The starting design is an antibody Fv set against two helices and the neighbouring loops of its target, the NIF3/CutA domain of Bacillus subtilis YqfO. All structures and binding changes described here are computed by a model, and none is measured. Residues are numbered sequentially along each chain, not by an antibody scheme.

Target: MVQISFYVPEIDLEIVKNAMFDAGAGRYNNYEQCAWQTIGMGQFKPIGDAHPTIGLLDKLEVIKEYKVEMICTDDHLPRALEAMKFAHPYEEIAYTVIKMENQ

Starting design: VH: EVQLVESGGGVVQPGRSLRLSCAASGFTFSDYYMHWVRQAPGKGPEWVAVISGEFGLTHSADSVKGRFTISRDNSFNTLYLQMNSLGPEDTAVYYCARESDLIASIYAKAILEFWGQGTLVTVSS VL: QSVLTQPPSVSGAPGQRVTISCTGSSSKFGAGNAVHWYQQLPGRAPKLLIFDNSHRLSGVPDRFSGSKSGTSASLAITGLQTEDEAYYYCQSRLSGSPSLVFGGGTKVTVL

Predicted structure:
Amino acid sequence: MVQISFYVPEIDLEIVKNAMFDAGAGRYNNYEQCAWQTIGMGQFKPIGDAHPTIGLLDKLEVIKEYKVEMICTDDHLPRALEAMKFAHPYEEIAYTVIKMENQ
Amino acid sequence: EVQLVESGGGVVQPGRSLRLSCAASGFTFSDYYMHWVRQAPGKGPEWVAVISGEFGLTHSADSVKGRFTISRDNSFNTLYLQMNSLGPEDTAVYYCARESDLIASIYAKAILEFWGQGTLVTVSS
Amino acid sequence: QSVLTQPPSVSGAPGQRVTISCTGSSSKFGAGNAVHWYQQLPGRAPKLLIFDNSHRLSGVPDRFSGSKSGTSASLAITGLQTEDEAYYYCQSRLSGSPSLVFGGGTKVTVL
């Protein structure tokens, strides 16, 4: 079991979650489409050789986005990550995969 | 050298089906997203569908949803487009295209760097 | 009703500068949607020129340049040459789905 966490703009939130659910993420016993989400403010400053699509070099950008968390079995993880990347608006996605202790 | 060669175009009657193929070479086919893009006579390109590399996740334009199915066979390096219920509005040159691995920023996606020469589909009543 | 709107044609004499606009009119296209530009010669497939708003593909002459501000992108050709006579298309990926959209195209005529 792993926990997948990622960040996504509101307009893309449901399509990314649903793509991952269809790939097998967010399943726990007799429940499906299991996720937690929260609205927040992400920030970044493009520096150096960055060629930003959003923002300007050396200026802090703050954008509204959602953090989404869901669990996934190890055997579904590769498909779930491909589904996330396929549906996600960004080429490089801020995400983490954390191994869970089984009880 | 990346090469994409479309085939399977032709003249068909309305309501019929046609299957297009795109033979790919010069790259690891399963690593790349592939697209179909069509261009009606005298018109600009219209995106048709996309398929992901390993697991074959798909999305299609609303104009063809339910009628066209994009698929791939990674063991034969071939992309397909199954076109059902064809009408005159589907008359076009059909291109296959490969997404680029060029990365300019974290927000840039869907750069169509490599294109085939296209195959003509004519739906004649 | 294209999501991306381009003028149908622009023209210039050799050596002049021309610009081609690409303007979005959908809530699914904004500052965060990169624009790519393609050149199409008659009877040929489109050819990538500019990606991610402003980056030239290797081998594209530096007289081609791209920019984007908000929902409007622009392709500029300076020092216009007769071989630049072609159709030019902008393209982006929409927000809210893995869908792509092309502009209707602009014919560049060299006088």
């Amino acid at each position: 079991m792993v926990q997948i966490s990622f960040y996504v703009p509101e307009i893309d939130l449901e399509i990314v979650k649903n793509a991952m659910f269809d790939a097998g993420a967010g399943r726990y016993n007799n429940y499906e489409q299991c996720a937690w989400q929260t609205i927040g403010m992400g920030q970044f400053k493009p520096i150096g050789d960055a060629h930003p699509t959003i923002g300007l070099l050396d200026k802090l950008e703050v954008i509204k986005e959602y953090k989404v968390e869901m669990i996934c079995t190890d055997d579904h993880l590769p498909r779930a990550l491909e589904a996330m990347k396929f549906a996600h608006p960004y080429e490089e996605i801020a995400y983490t995969v954390i191994k869970m202790e089984n009880q | 050298e990346v090469q994409l060669v479309e085939s399977g175009g032709g003249v068909v009657q309305p309501g019929r089906s046609l299957r297009l193929s795109c033979a790919a070479s010069g790259f690891t086919f399963s690593d790349y997203y592939m697209h179909w893009v069509r261009q009606a006579p005298g018109k600009g390109p219209e995106w048709v569908a996309v398929i992901s590399g390993e697991f074959g996740l798909t999305h299609s334009a609303d104009s063809v949803k339910g009628r066209f199915t994009i698929s791939r066979d990674n063991s034969f390096n071939t992309l397909y487009l199954q076109m059902n219920s064809l009408g005159p509005e589907d008359t076009a040159v059909y291109y296959c295209a490969r997404e680029s691995d060029l990365i300019a920023s974290i927000y840039a996606k869907a750069i169509l760097e490599f294109w085939g020469q296209g195959t003509l589909v004519t739906v004649s009543s | 009703q294209s999501v991306l709107t381009q003028p149908p044609s622009v023209s210039g004499a050799p050596g002049q500068r021309v610009t081609i606009s690409c303007t979005g009119s959908s809530s699914k296209f904004g500052a965060g949607n990169a624009v790519h530009w393609y050149q199409q010669l008659p009877g040929r497939a489109p050819k990538l020129l500019i990606f991610d708003n402003s980056h030239r593909l290797s081998g594209v002459p530096d007289r081609f340049s791209g920019s984007k501000s908000g929902t409007s992108a622009s392709l500029a050709i300076t020092g216009l040459q007769t071989e630049d006579e072609a159709y030019y298309y902008c393209q982006s990926r929409l927000s809210g789905s893995p869908s792509l959209v092309f502009g209707g195209g602009t014919k560049v005529t060299v006088l």

Heavy-chain CDR-H2 lies along the target helix bearing Glu82 and Phe86, and heavy-chain Tyr33, Val50, Ser52, Leu57 and His59 join light-chain Pro98 around that phenylalanine. CDR-H3 reaches the target loops around Thr53 and Tyr90. The light chain also meets target Ile11, Asp12, His51 and Thr53.

## Candidate 1: heavy-chain 53 and 103

With heavy-chain Gly53Lys and Ile103Arg, predicted binding is enhanced. Gly53 only grazes target Glu82, whereas Lys53 makes a backbone hydrogen bond to it. Position 103 has no steady target contact before or after. The new bond may help, but the two effects cannot be separated. This candidate becomes the parent, the best design so far, on which further mutations are made.

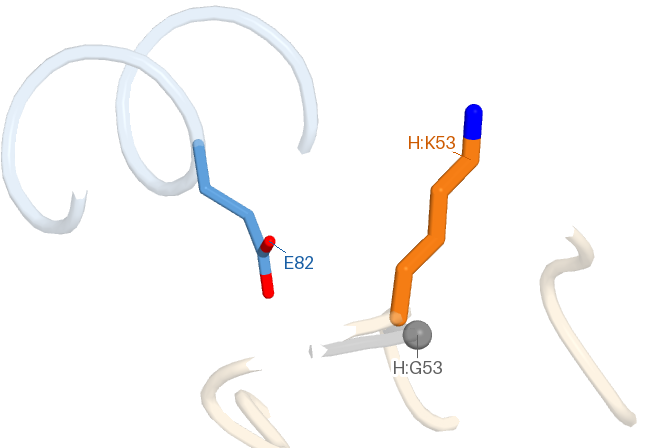
Heavy-chain Gly53Lys, with the old residue in gray, the new in orange and target Glu82 in blue. In every panel, a dashed line is a polar contact in that particular model; the discussion ignores those that don't recur across predictions.

## Candidate 2: heavy-chain 54 and 55

The heavy-chain Glu54Arg, Phe55Asp variant shows far poorer predicted binding. Phe55 rests against target Pro78, Arg79 and Glu82; aspartate gives up that packing and puts a negative charge beside Glu82. The backbone hydrogen bonds from heavy-chain 53, 54 and 55 also disappear. Lost packing and repulsion plausibly loosen the loop. The parent stays.

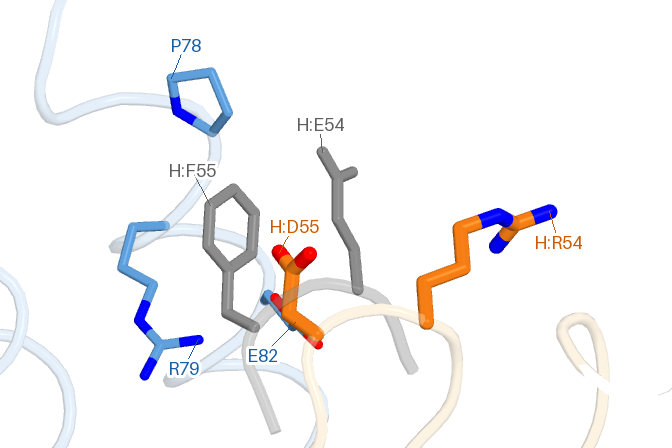
Heavy-chain Glu54Arg and Phe55Asp beside target Pro78, Arg79 and Glu82.

## Candidate 3: heavy-chain 53 and 109

Taken together, heavy-chain Lys53Tyr and Lys109Asp appear to strongly disfavor modelled binding. Lys109 hydrogen-bonds to the backbone of target Lys85 and His88, near a helix end where carbonyls suit a positive side chain. Aspartate holds no steady contact there. Tyr53 also loses the bond to target Glu82, so either mutation may contribute. Both are dropped.

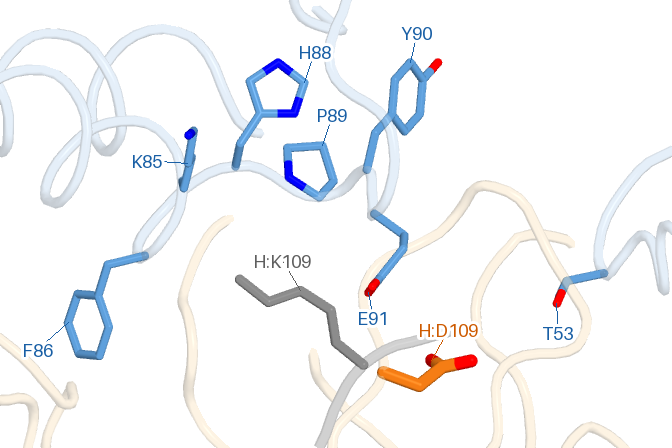
Heavy-chain Lys109Asp with target Lys85, His88, Tyr90 and Glu91.

## Candidate 4: heavy-chain 53 and 54

With heavy-chain Lys53Ile and Glu54Arg installed, the Fv is predicted to be an equivalent binder. Both positions keep their backbone bonds to target Glu82, which may explain the tolerance. Removing the like charge near Glu82 brings no evident net benefit, and the parent stays.

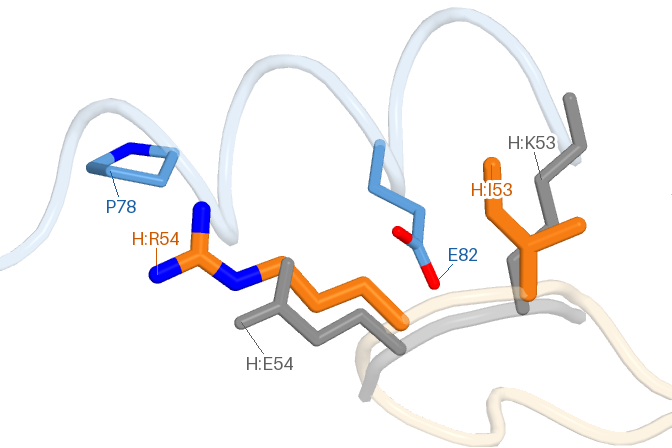
Heavy-chain Lys53Ile and Glu54Arg near target Pro78 and Glu82.

## Candidate 5: heavy-chain 53 and 106

Following heavy-chain Lys53Asn and Ile106His, the target is expected to be bound about as well as by the parent. His106 keeps the backbone pairing with target Glu91 and Glu92 and adds a hydrogen bond to Glu92, while Asn53 loses its bond to target Glu82. These changes may cancel, or both may be minor. Neither is kept.

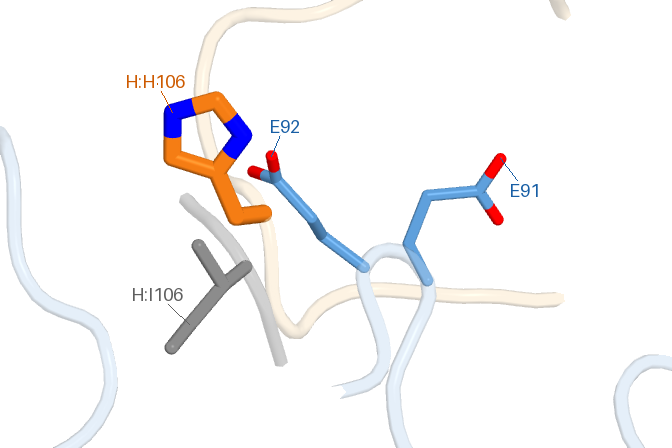
Heavy-chain Ile106His beside target Glu91 and Glu92.

## Candidate 6: heavy-chain 107 and 109

In the heavy-chain Tyr107Asp, Lys109Tyr mutant, predicted binding is greatly diminished. Asp107 gains a hydrogen bond to target Thr53 but no longer reaches Phe44. Tyr109 keeps the bond to the target backbone at His88 and loses the one at Lys85. Both mutations make CDR-H3 more negative near target Glu91 and Glu92, a plausible cost. The pair is discarded.

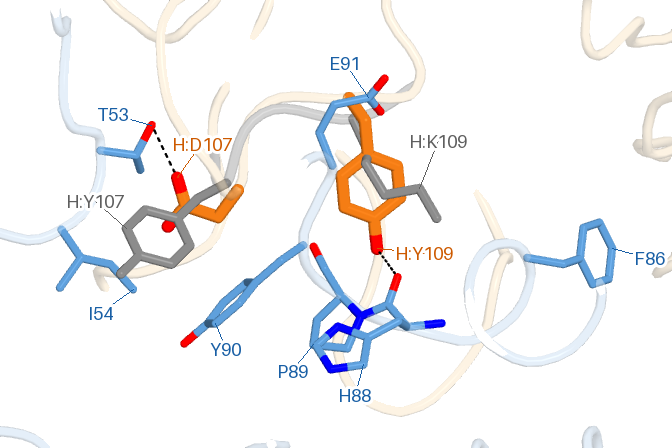
Heavy-chain Tyr107Asp and Lys109Tyr among target Thr53, Ile54, His88 and Tyr90.

## Candidate 7: light-chain 52 and 93

The light-chain Asp52Gly, Arg93Ser variant shows poorer computed binding. Glycine loses the hydrogen bond to target Thr53, and serine seems too short to replace arginine's bond to the backbone of target Phe86. Either loss could matter, and the parent stays.

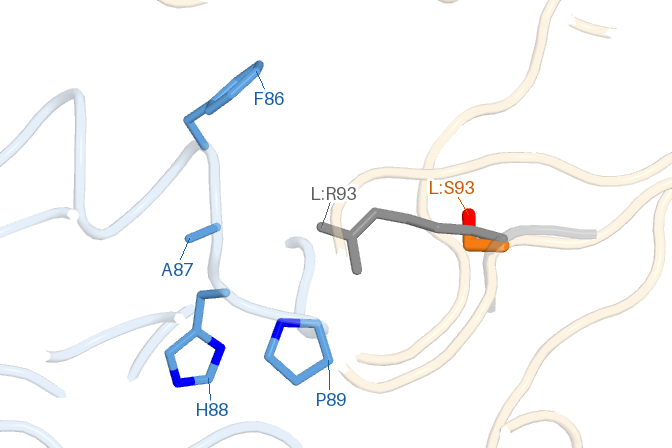
Light-chain Arg93Ser facing target Phe86 through Pro89.

## Candidate 8: heavy-chain 107 and light-chain 96

As a pair, heavy-chain Tyr107Arg and light-chain Gly96Ser appear binding-neutral in the model. Arginine's long side chain covers target Phe44, Ile54 and Tyr90 as the ring does, trading contact with Thr53 for a hydrogen bond to Tyr90. Ser96 retains the backbone bond to target Asp12 and adds contact with Ile11. The parent is unchanged.

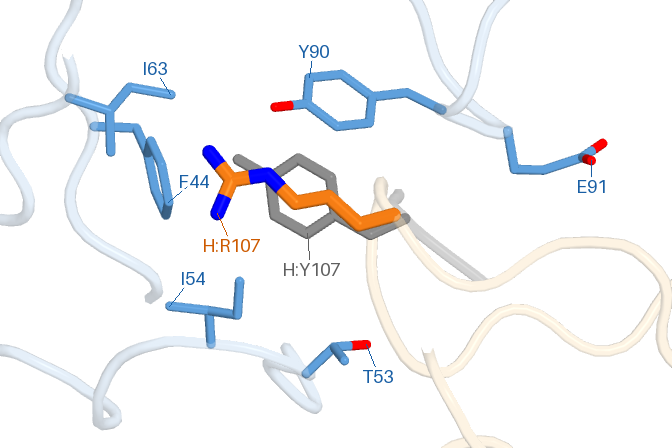
Heavy-chain Tyr107Arg among target Phe44, Thr53, Ile54 and Tyr90.

## Candidate 9: heavy-chain 33 and 103

With heavy-chain Tyr33Gln and Arg103Ala in place, the Fv is predicted to roughly match the parent, which stays. Gln33 largely gives up tyrosine's packing against target Phe86, and position 103 still has no steady contact. Neither parental side chain seems essential.

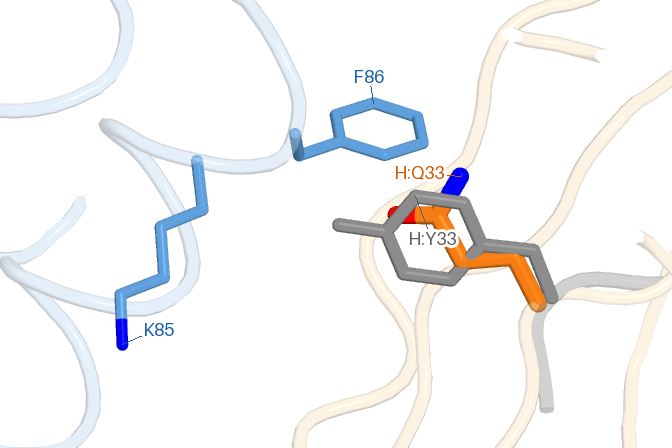
Heavy-chain Tyr33Gln near target Lys85 and Phe86.

## Candidate 10: heavy-chain 55 and 108

Following heavy-chain Phe55Ile and Ala108Gly, the target is expected to be bound far less well than by the parent. Ile55 still meets target Arg79 and Glu82 but misses Pro78. Position 108 has little contact either way, though glycine could make CDR-H3 more flexible. These small contact changes do not fully explain so large a drop. Both mutations are discarded.

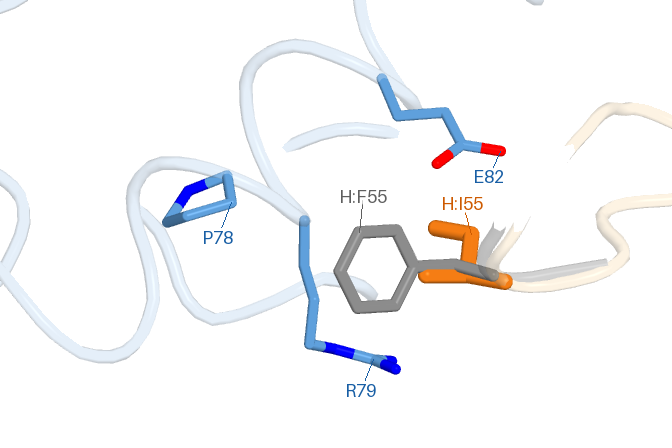
Heavy-chain Phe55Ile beside target Pro78, Arg79 and Glu82.

## Candidate 11: heavy-chain 106 and 107

In the heavy-chain Ile106Pro, Tyr107Arg mutant, predicted binding is enhanced. Pro106 preserves the backbone pairing with target Glu91 and Glu92, and Arg107 again adds a hydrogen bond to target Tyr90. Since this arginine is part of a neutral pair in candidate 8, proline may help by stiffening the loop, although it is never tested alone. Both mutations enter the parent.

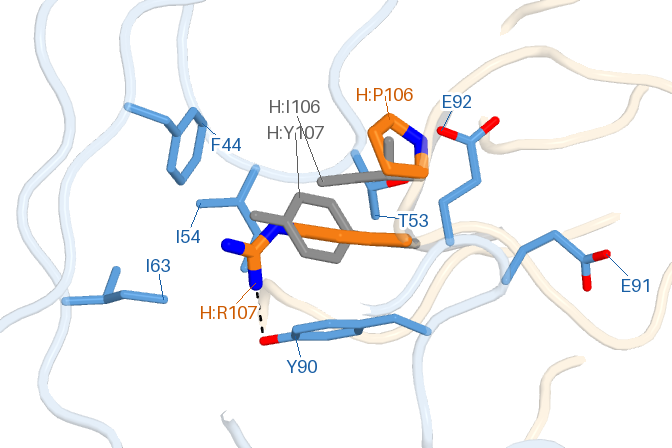
Heavy-chain Ile106Pro and Tyr107Arg with target Phe44, Ile54 and Tyr90 through Glu92.

## Candidate 12: heavy-chain 58 and light-chain 31

The variant with heavy-chain Thr58Tyr and light-chain Ala31Ser shows essentially unchanged predicted binding. Before and after, these positions only brush the target, near Phe86 and Ile54 respectively, so they probably have little influence. Neither mutation is kept.

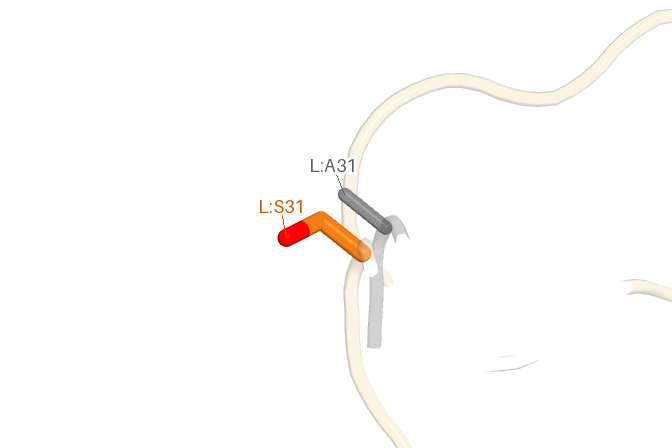
Light-chain Ala31Ser, with no target residue close enough to draw.

## Candidate 13: heavy-chain 105 and 107

Together, heavy-chain Ser105Glu and Arg107Glu appear to disfavor modelled binding. Glu105 swaps serine's bond to target Thr53 for one to the His51 backbone. Glu107 bonds to target Thr53 and Ile54 but loses the Tyr90 bond and the packing against Phe44 and Ile54. Lost packing and added negative charge near an acidic target loop may outweigh the new bonds. The parent stays.

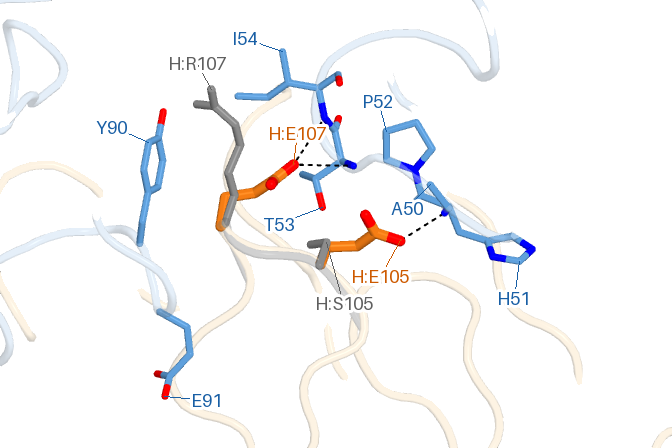
Heavy-chain Ser105Glu and Arg107Glu with target His51 through Ile54, Tyr90 and Glu91.

## Candidate 14: light-chain 55 and 98

With light-chain His55Tyr and Pro98Leu installed, the Fv is predicted to be a superior binder. Tyr55 keeps the packing against target His51 and adds a hydrogen bond. Leu98 extends proline's contact with target Phe86 to Ile15 and Ala87, a nonpolar patch suited to leucine. Either gain may offset the contacts that heavy-chain Tyr33 and His59 lose at target Phe86. Both mutations are carried forward.

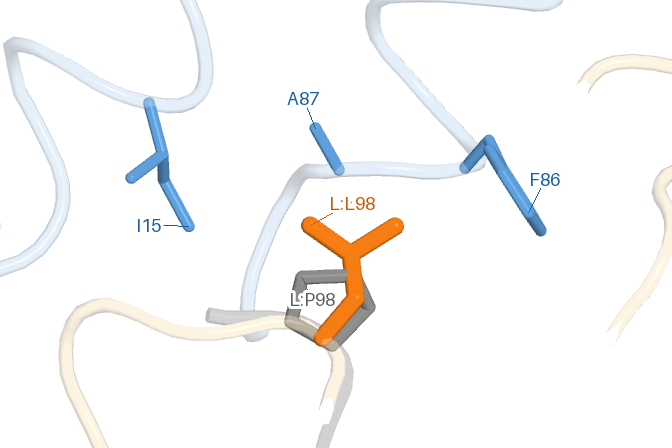
Light-chain Pro98Leu against target Ile15, Phe86 and Ala87.

## Candidate 15: heavy-chain 33 and 50

After heavy-chain Tyr33Met and Val50Tyr, the target is expected to be bound far more weakly than by the parent. Both positions still touch target Phe86, but light-chain Leu98 no longer does, and heavy-chain Lys53 loses its bond to target Glu82. Because position 33 tolerates glutamine in candidate 9, crowding by Tyr50 is the likelier cause. The pair is dropped.

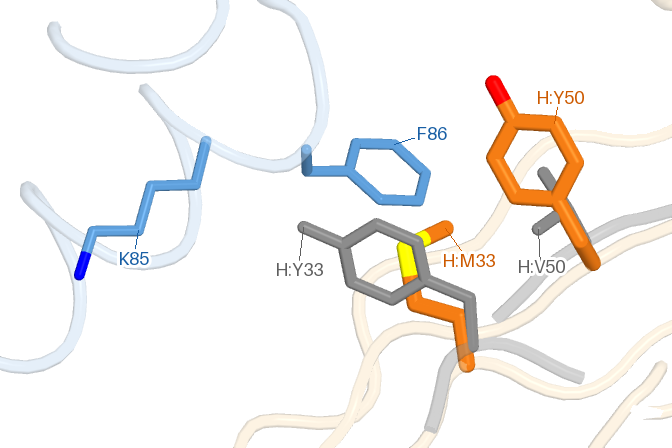
Heavy-chain Tyr33Met and Val50Tyr around target Lys85 and Phe86.

## Candidate 16: heavy-chain 52 and light-chain 96

With heavy-chain Ser52Leu and light-chain Gly96Ile, predicted binding is sharply diminished. Leucine still contacts target Glu82 and Phe86 but lacks serine's hydroxyl for bonding to Glu82, and heavy-chain Phe55 loses its bond there too. Ile96 gives up the backbone bond to target Asp12. Bulk may be unwelcome at either site, and the parent stays.

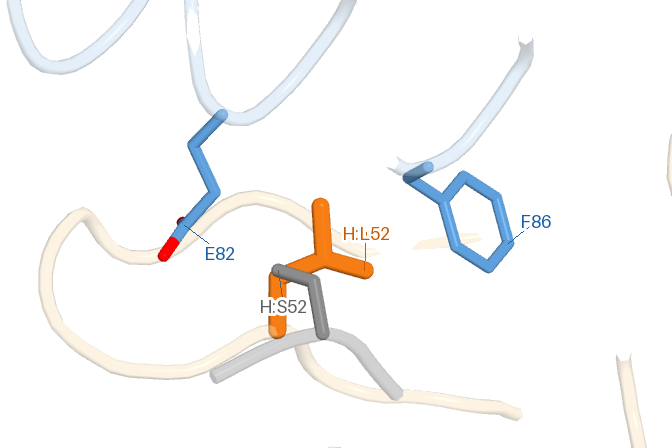
Heavy-chain Ser52Leu beside target Glu82 and Phe86.

## Candidate 17: heavy-chain 59 and 104

The heavy-chain His59Leu, Ala104Pro variant shows poorer predicted binding. In both parent and variant, these positions only skim target Phe86 and His51 respectively, so the contacts do not explain the result. Proline might strain CDR-H3 here. Neither mutation is kept.

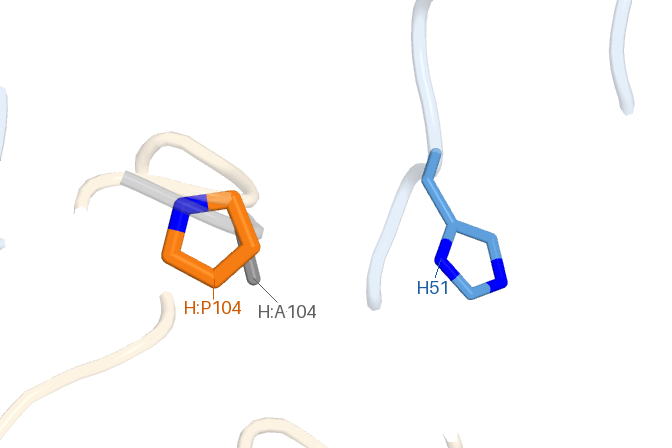
Heavy-chain Ala104Pro near target His51.

## Candidate 18: light-chain 93 and 97

In combination, light-chain Arg93Ser and Ser97Val appear to disfavor computed binding. Ser93 loses arginine's hydrogen bonds to the backbone of target Ala87 and His88, while position 97 remains peripheral. Arg93Ser also features in the decline of candidate 7, which suggests that the arginine matters. The parent stays.

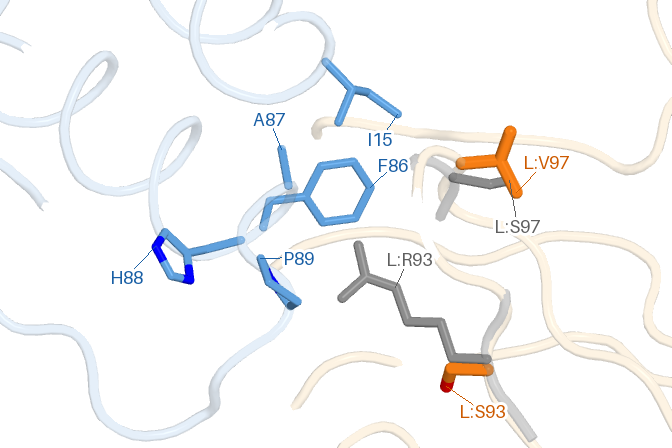
Light-chain Arg93Ser and Ser97Val with target Ile15 and Phe86 through Pro89.

## What the target wants

The best design is candidate 14, predicted to bind far better than the start. It carries heavy-chain Gly53Lys, Ile103Arg, Ile106Pro and Tyr107Arg, with light-chain His55Tyr and Pro98Leu.

Final design: VH: EVQLVESGGGVVQPGRSLRLSCAASGFTFSDYYMHWVRQAPGKGPEWVAVISKEFGLTHSADSVKGRFTISRDNSFNTLYLQMNSLGPEDTAVYYCARESDLRASPRAKAILEFWGQGTLVTVSS VL: QSVLTQPPSVSGAPGQRVTISCTGSSSKFGAGNAVHWYQQLPGRAPKLLIFDNSYRLSGVPDRFSGSKSGTSASLAITGLQTEDEAYYYCQSRLSGSLSLVFGGGTKVTVL

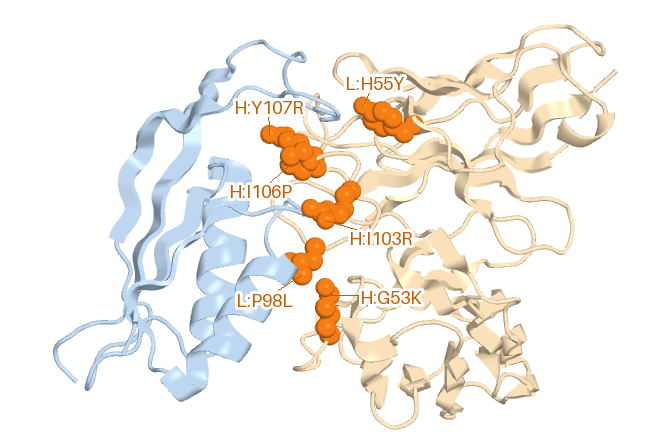
The final complex, with the target in pale blue, the binder in pale orange and the mutated side chains as orange spheres.

Because the mutations come in pairs, preferences at single positions are inferences. Along the target helix bearing Glu82 and Phe86, the predictions favor a small hydrogen-bond donor at heavy-chain 52, an aromatic ring at heavy-chain 55, a compact residue at heavy-chain 50 and leucine at light-chain 98. At the end of that helix, they favor long, positive donors to the target backbone: heavy-chain Lys109 and light-chain Arg93.

Against the target loops, they favor heavy-chain Pro106 pairing with the backbone of target Glu91, a large side chain such as arginine at heavy-chain 107 against target Tyr90, and light-chain Tyr55 at target His51. Heavy-chain 53, 54, 58 and 103 appear more permissive. The predictions argue against acidic residues at heavy-chain 55, 107 and 109, added bulk at heavy-chain 50 and 52 or a large residue at light-chain 96, and shortening light-chain Arg93.